Engineer: The target is the S1 motif domain of polyribonucleotide nucleotidyltransferase from Thermus thermophilus: GEIYEGTVTRITPFGAFISLFPGTEGLLHISQIAPGRVERVEDHLKVGDVIKVKVHRIDERGKIDLIRP

The starting antibody Fv is: VH: QVQLVQSGAEVKKPGSSVKVSCKASGYTFTYEPINWVRQAPGQGLEWMGRIVPFYDETDYNGKFKGRVTITADKSTSTAYMELSSLRSEDTAVYYCAREKIGTFSLDYWGQGTLVTVSS VL: DIVMTQTPLSLPVTPGEPASISCRSSKSLVSSKGNSLLYWYLQKPGQSPQLLIYQASKRASGVPDRFSGSGSGTDFTLKISRVEAEDVGVYYCAQNLQVPMTFGGGTKVEIK

Computed backbone of the complex, before any changes:
């Protein structure tokens, strides 16, 4: 439930990968990038942006799903 | 290739509930929303709601006043729609459809599930 | 809710003849990116709906180029340049700009 300031490391059609700490990265899905209809991630985020996120879930493979606070 | 396969037809009594399944294959299930749309005999299309499986986040058509519950099982790539307190006017074909991220189009549809509510 | 109004309700055509269907929305469908979030679906007899046009004017994969969509904002048109027998069915416009998603009442295209 804690809020992190993460750095965007990679943009994909379905979301953005956000680095929380060195070696620790999660995915922020396109539906949470901004309020309203988001057509493309790159219209709202770019590599290097710092944004606030929370850990939503860590799946059974250790993948981190992120959500906006 | 994207495919949505729905559960079979059901006959139900008024006041009961029905749960229709929609098994997705051919794409990453958690990334693309699933919508539910119904069609009463001889009538048009009516949107019921949708789910974003990545977050289990739902939106519902308020017309149904909480009678609809949409869920997703990510381990089986299956979405479900449950309609409670069934009435005769709920007799319809129920479709699931994938919403393509970015375009918001319903680009693939299931085959439909006929639900008949009769006394 | 955004109300979608289609005309005509019924459209009998002769094969090879053009067809035109109108769709009007009660509110602008223009997204923040300038796209109109308006969609056209065809439901052939006994089948599920299928996507024909997305974002007002873009053809879905596999859709013949005799189908074209035009319009922006609140006024939209689907045209079939030469109707073929397999084009019969009910055509629906829909918006997905806001919840709830809403559909037009449908236009039944049938052969005379």

Analyst: All structures and binding effects here are predictions, not measurements, and may be mistaken.

Engineer: With heavy (H:) and light (L:) chains each numbered sequentially, does L:S31R sacrifice binding strength?

Analyst: Yes, predicted strength drops. In CDR-L1, L:Ser31 hydrogen-bonds to the target's Glu39. Arginine instead lies against target Arg37 and Glu39 and bonds to the Arg37 backbone, while L:Leu97 loses its backbone bond to Arg37. New polar contacts elsewhere apparently do not compensate, so the starting design remains the baseline.

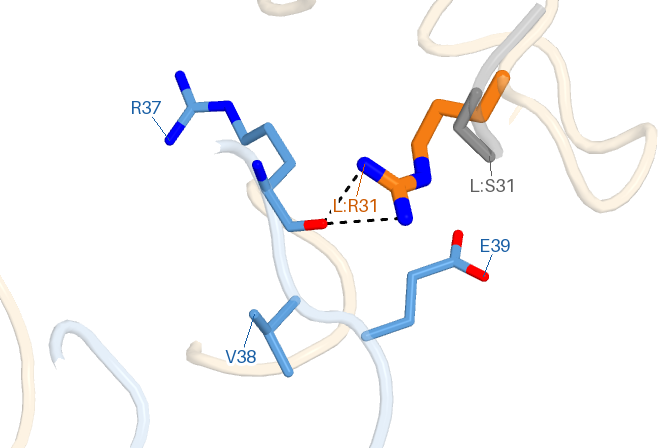
L:S31R is shown with the old side chain gray, the new one orange, and target Arg37, Val38 and Glu39 blue. In every panel, a dashed line is a polar contact in that particular model; only those that persist from model to model count as bonds in the text.

Engineer: Could H:V52F, H:P53F, H:G102P and L:S31P together weaken the interaction?

Analyst: Yes, they likely weaken it greatly. The mutant has no reliable modelled placement. The original heavy-chain residues only graze the target, so bulky rings in CDR-H2 or proline in CDR-H3 may distort the loops. Proline also removes the L:Ser31 hydroxyl near target Glu39. No single substitution can be blamed.

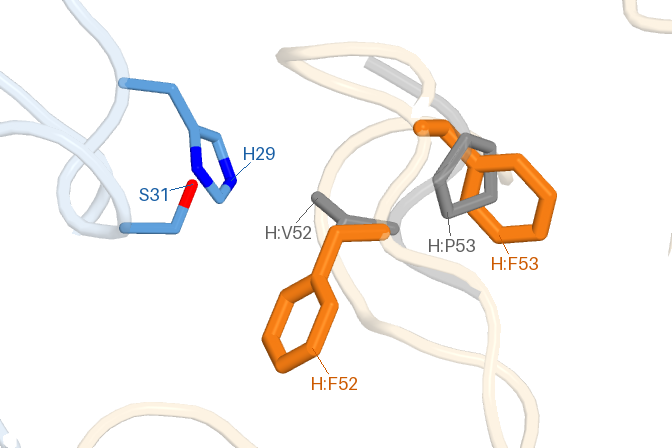
H:V52F and H:P53F are overlaid on the earlier pose beside target His29 and Ser31.

Engineer: Would H:F54L make the binder better?

Analyst: Probably not; it looks far worse in the prediction. H:Phe54 in CDR-H2 rests against target Leu27, His29 and Asp65, and its backbone bonds to Arg57. Leucine keeps the hydrophobic character, but its branched shape may fit this patch poorly. Without a dependable pose, that remains a guess.

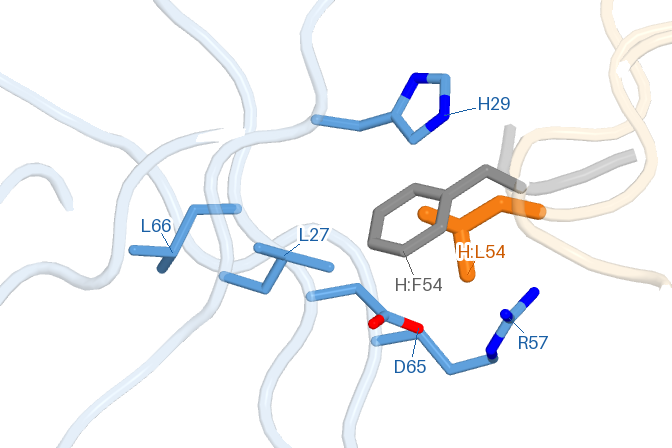
H:F54L is shown with target Leu27, His29, Arg57 and Asp65.

Engineer: Describe how the mutant with H:Y55G, H:E57L and H:F104Y binds compared with the baseline.

Analyst: It is predicted to bind more tightly and becomes the baseline. In CDR-H2, H:Tyr55 gives up broad contact with target His29, Gln32, His56, Leu66 and Ile67, leaving a glycine whose backbone bonds to His56. H:Leu57 covers Gln32 and His56, where glutamate only brushed Gln32, and H:Asp56 gains a salt bridge to target Arg57. In CDR-H3, H:Tyr104 keeps the ring's contacts with target Arg37, Val38 and Glu39 and adds a hydrogen bond to the Val38 backbone. Either loop could supply the gain.

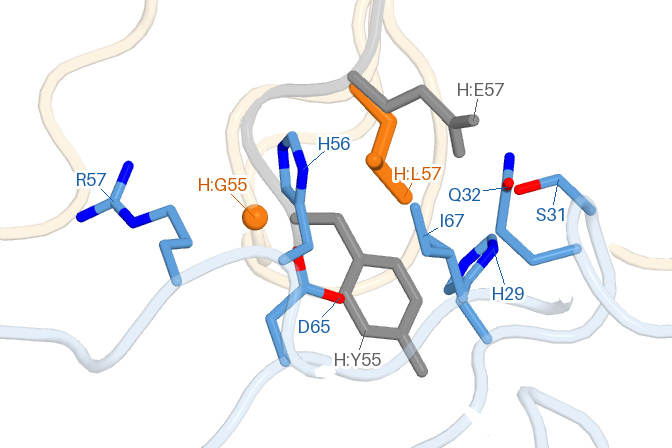
H:Y55G and H:E57L are shown near target His29, Gln32, His56 and Arg57, with the old binder overlaid on the new pose.

Engineer: Does H:I34V cost any binding strength?

Analyst: No, computed strength is about the same. Neither isoleucine nor the smaller valine at this CDR-H1 position keeps contact with the target. L:Lys33 newly touches target Arg40 without evident benefit, and the baseline keeps isoleucine.

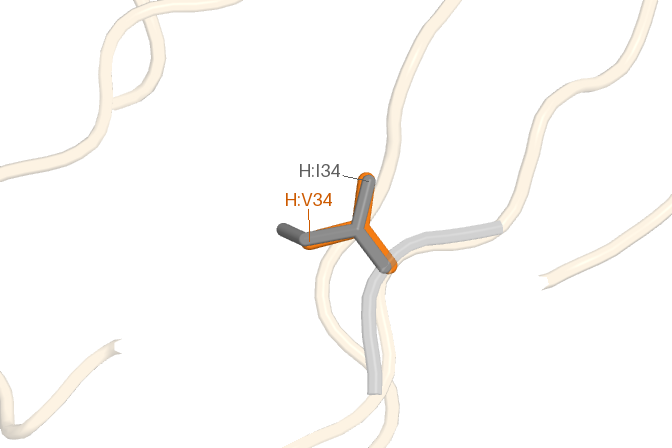
H:I34V is shown with no target residue close enough to draw.

Engineer: Could H:F54N weaken the interaction with the target?

Analyst: Unlikely; it is expected to strengthen it, and it joins the baseline. The phenylalanine lay against target Leu27 and Asp65, whereas asparagine hydrogen-bonds to Asp65. The H:Gly55 backbone now bonds to Asp65 too, and framework H:Lys74 forms a salt bridge with target Asp59. A small neutral donor may let the loop settle around the Asp65 carboxylate.

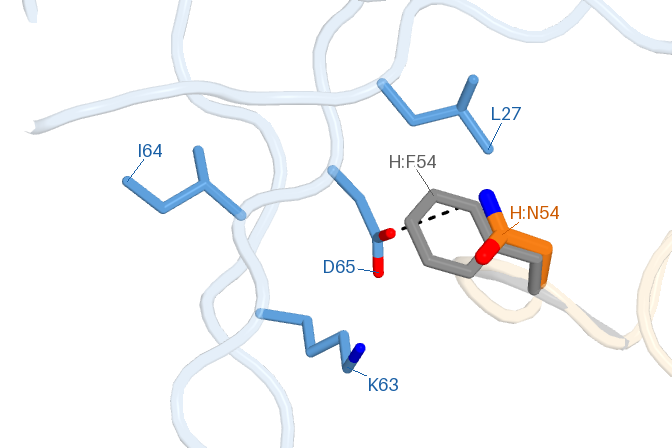
H:F54N is shown with target Leu27, Lys63, Ile64 and Asp65.

Engineer: Would H:Y31F, H:Y104D and L:N35R improve the binder?

Analyst: Probably not; predicted binding is far worse, with no trustworthy pose. In the baseline, H:Tyr31 of CDR-H1 sits against target Phe14 and Leu27, while H:Tyr104 and L:Asn35 both engage target Glu39. Aspartate removes an aromatic surface and could repel that glutamate, although its effect cannot be separated from the others.

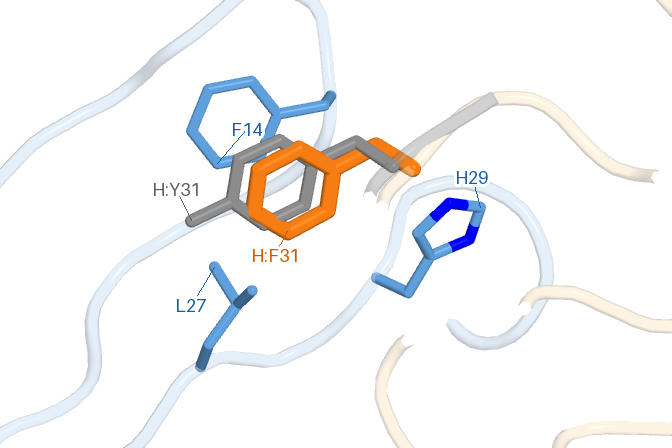
H:Y31F is shown with target Phe14, Leu27 and His29.

Engineer: How does a mutant carrying H:Y31V, L:S32R, L:N35L and L:N96D compare with the baseline?

Analyst: It is modelled as binding much more weakly. H:Val31 still meets target Phe14 and His29 but misses Leu27. L:Leu35 touches target Glu39 but cannot hydrogen-bond as asparagine did, and L:Arg32 stays peripheral. In CDR-L3, L:Asp96 turns a hydrogen bond with target Arg37 into a salt bridge, while H:Asn54 loses its bond to target Asp65. The losses seem to outweigh the new charge pair.

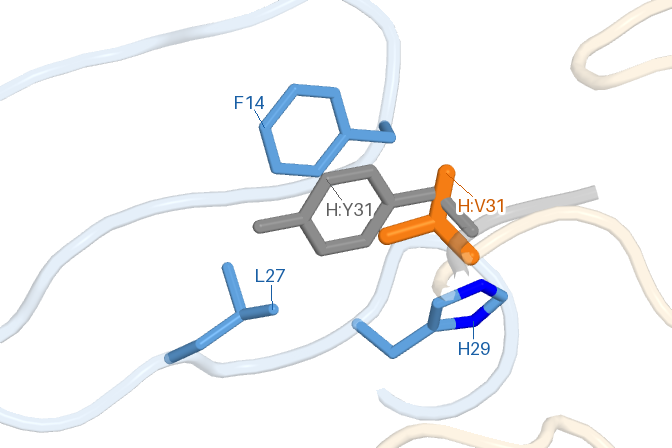
H:Y31V is shown beside target Phe14, Leu27 and His29.

Engineer: Do H:Y31V, H:R50T and H:N54D sacrifice binding strength?

Analyst: Yes, the predicted loss is large. Replacing H:Arg50 in CDR-H2 removes a positive charge near target Arg37, but none of the new residues holds a steady contact. The H:Tyr31 packing disappears, as does the H:Asn54 bond to target Asp65. Aspartate plausibly repels Asp65, though it is not tested alone.

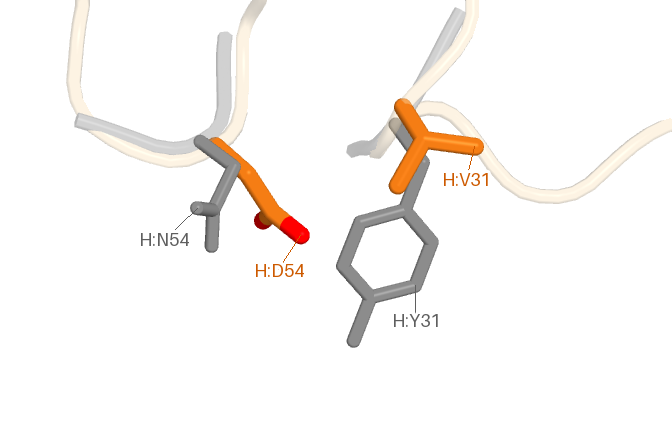
H:Y31V and H:N54D are shown with the old binder overlaid on the new pose and no target residue near enough to draw.

Engineer: Could H:G55H weaken the interaction?

Analyst: Yes, it is predicted to weaken it severely. The glycine backbone bonds to target His56 and Asp65. Histidine keeps the His56 bond, adds one to the target's Leu27 backbone and presses against Leu27, His29 and Asp65, but loses the Asp65 bond. That bond, or a loop shape glycine permits, may matter more than extra surface.

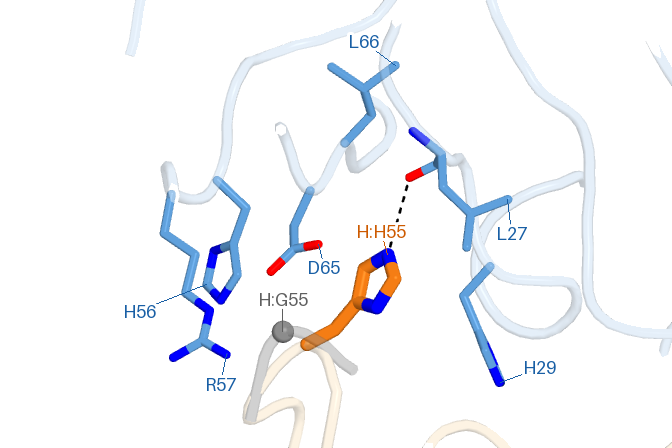
H:G55H is shown with target Leu27, His29, His56 and Asp65.

Engineer: Would H:Y31M, H:G102E, H:Y104E and L:Q98R make a better binder?

Analyst: Probably not; it looks much worse, and no convincing complex is predicted. H:Gly102 and L:Gln98 hardly reach the target, but both tyrosines provide substantial packing. Removing their rings while placing glutamates near target Glu39 is a plausible cause.

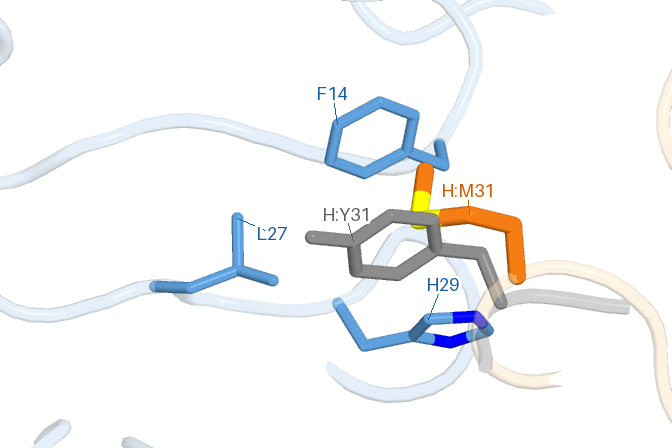
H:Y31M is overlaid on the earlier pose beside target Phe14, Leu27 and His29.

Engineer: Describe how the mutant with H:E32P, H:I34V, H:N54M and L:K33S binds relative to the baseline.

Analyst: Its computed binding is tighter, so all four substitutions carry forward. H:Met54 trades the hydrogen bond to target Asp65 for packing against Leu27, His29 and Asp65, which may suit a flexible, unbranched chain. In CDR-L1, L:Lys33 had a salt bridge to target Asp43 but sat near the positive Arg40; serine sheds both and hydrogen-bonds to target Glu39. H:Pro32 and H:Val34 make no lasting contact, so any contribution is presumably indirect. The credit belongs to the set.

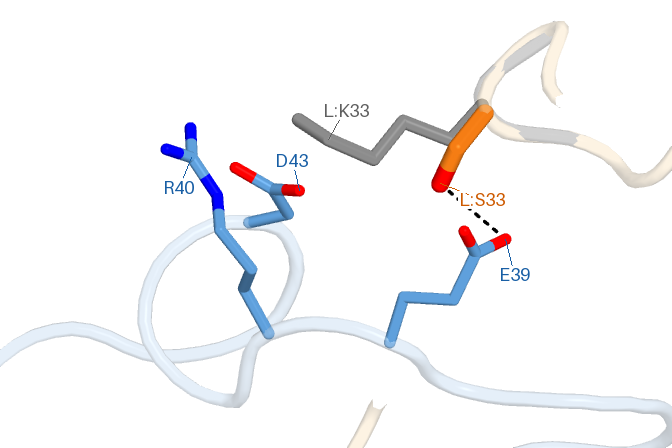
L:K33S is shown with target Glu39, Arg40 and Asp43.

Engineer: Is strength sacrificed with H:R50N, H:G102S, L:S32Y and L:S33Y?

Analyst: Yes, predicted strength falls sharply. L:Tyr33 replaces serine's bond to target Glu39 with bonds to the Glu39 backbone and His44, plus wider packing. H:Ser102 also reaches that backbone, while H:Asn50 and L:Tyr32 have no stable target partner. These richer contacts do not explain the decline.

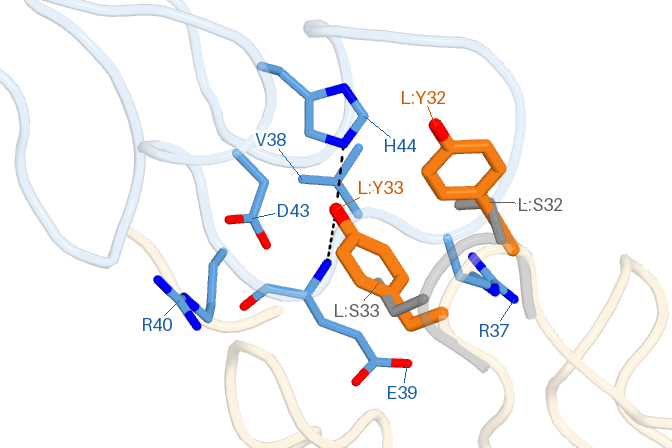
L:S33Y and L:S32Y are shown with target Arg37, Val38, Glu39, Asp43 and His44.

Engineer: Could H:V52I, H:L57Y, L:S31R and L:N35K weaken the interaction?

Analyst: Yes, weaker binding is expected. H:Ile52 touches target His29 as valine did, and H:Tyr57 adds contact with target Ile67 and the Leu66 backbone. L:Arg31 and L:Lys35 replace hydrogen bonds to target Glu39 with salt bridges, but H:Tyr104 no longer rests on it. Long cationic chains may crowd this spot, consistent with L:S31R alone.

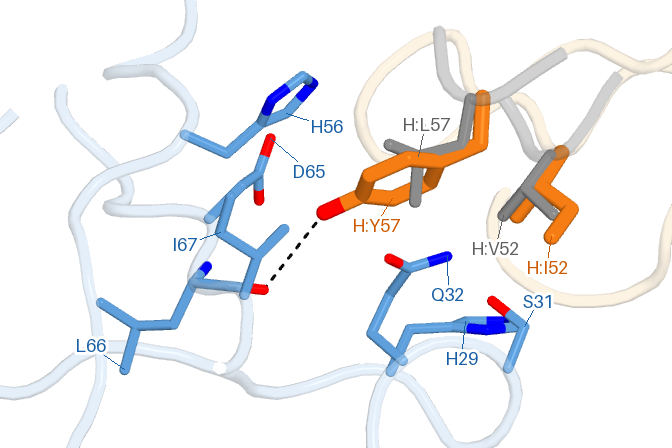
H:L57Y and H:V52I are shown with target His29, Gln32, His56, Leu66 and Ile67.

Engineer: Would H:Y31Q, H:M54I, H:G55D and H:I101R make the binder better?

Analyst: Probably not; the prediction is far worse and leaves the pose unresolved. H:Ile101 in CDR-H3 lies against target Phe14 and Ile30, and H:Tyr31 also covers Phe14, so polar replacements may suit that hydrophobic patch poorly. H:Ile54 adds branching, and H:Asp55 could repel target Asp65. Their individual effects are unknown.

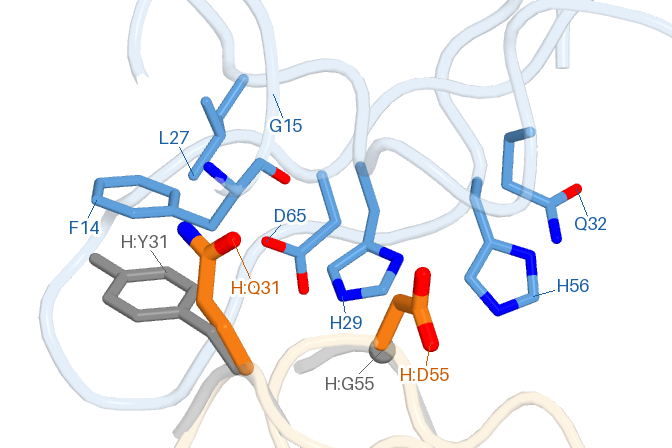
H:Y31Q and H:G55D are overlaid on the earlier pose near target Phe14, Leu27, His29, His56 and Asp65.

Engineer: Which design comes out best overall?

Analyst: The one carrying H:E32P, H:I34V, H:F54M, H:Y55G, H:E57L, H:F104Y and L:K33S, which is predicted to bind far better than the start: VH: QVQLVQSGAEVKKPGSSVKVSCKASGYTFTYPPVNWVRQAPGQGLEWMGRIVPMGDLTDYNGKFKGRVTITADKSTSTAYMELSSLRSEDTAVYYCAREKIGTYSLDYWGQGTLVTVSS VL: DIVMTQTPLSLPVTPGEPASISCRSSKSLVSSSGNSLLYWYLQKPGQSPQLLIYQASKRASGVPDRFSGSGSGTDFTLKISRVEAEDVGVYYCAQNLQVPMTFGGGTKVEIK

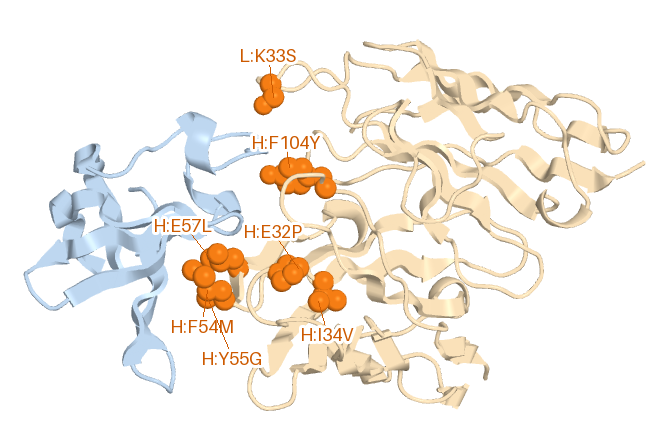
The final complex shows the target pale blue, the binder pale orange, and side chains that differ from the start as orange spheres.

Engineer: What does this target want from a binder?

Analyst: The predictions favor hydrophobic cover around target Phe14 from H:Tyr31 and H:Ile101, and an aromatic H:Tyr104 along target Arg37 to Glu39. In CDR-H2 they favor flexible methionine or hydrogen-bonding asparagine at H:54, glycine at H:55 for backbone bonds, acidic H:Asp56 facing target Arg57, and nonpolar H:Leu57 over target Gln32 and His56. The light chain does best with small neutral groups: L:Ser31, L:Ser33 and L:Asn35 around target Glu39, and L:Asn96 at Arg37.

They disfavor arginine at L:31, leucine at H:54 and histidine at H:55, each in the background tested. Combined substitutions also suggest, less certainly, avoiding the loss of H:Tyr31 and keeping acidic side chains away from target Glu39 and Asp65. Extra contacts or salt bridges alone do not assure tighter predicted binding.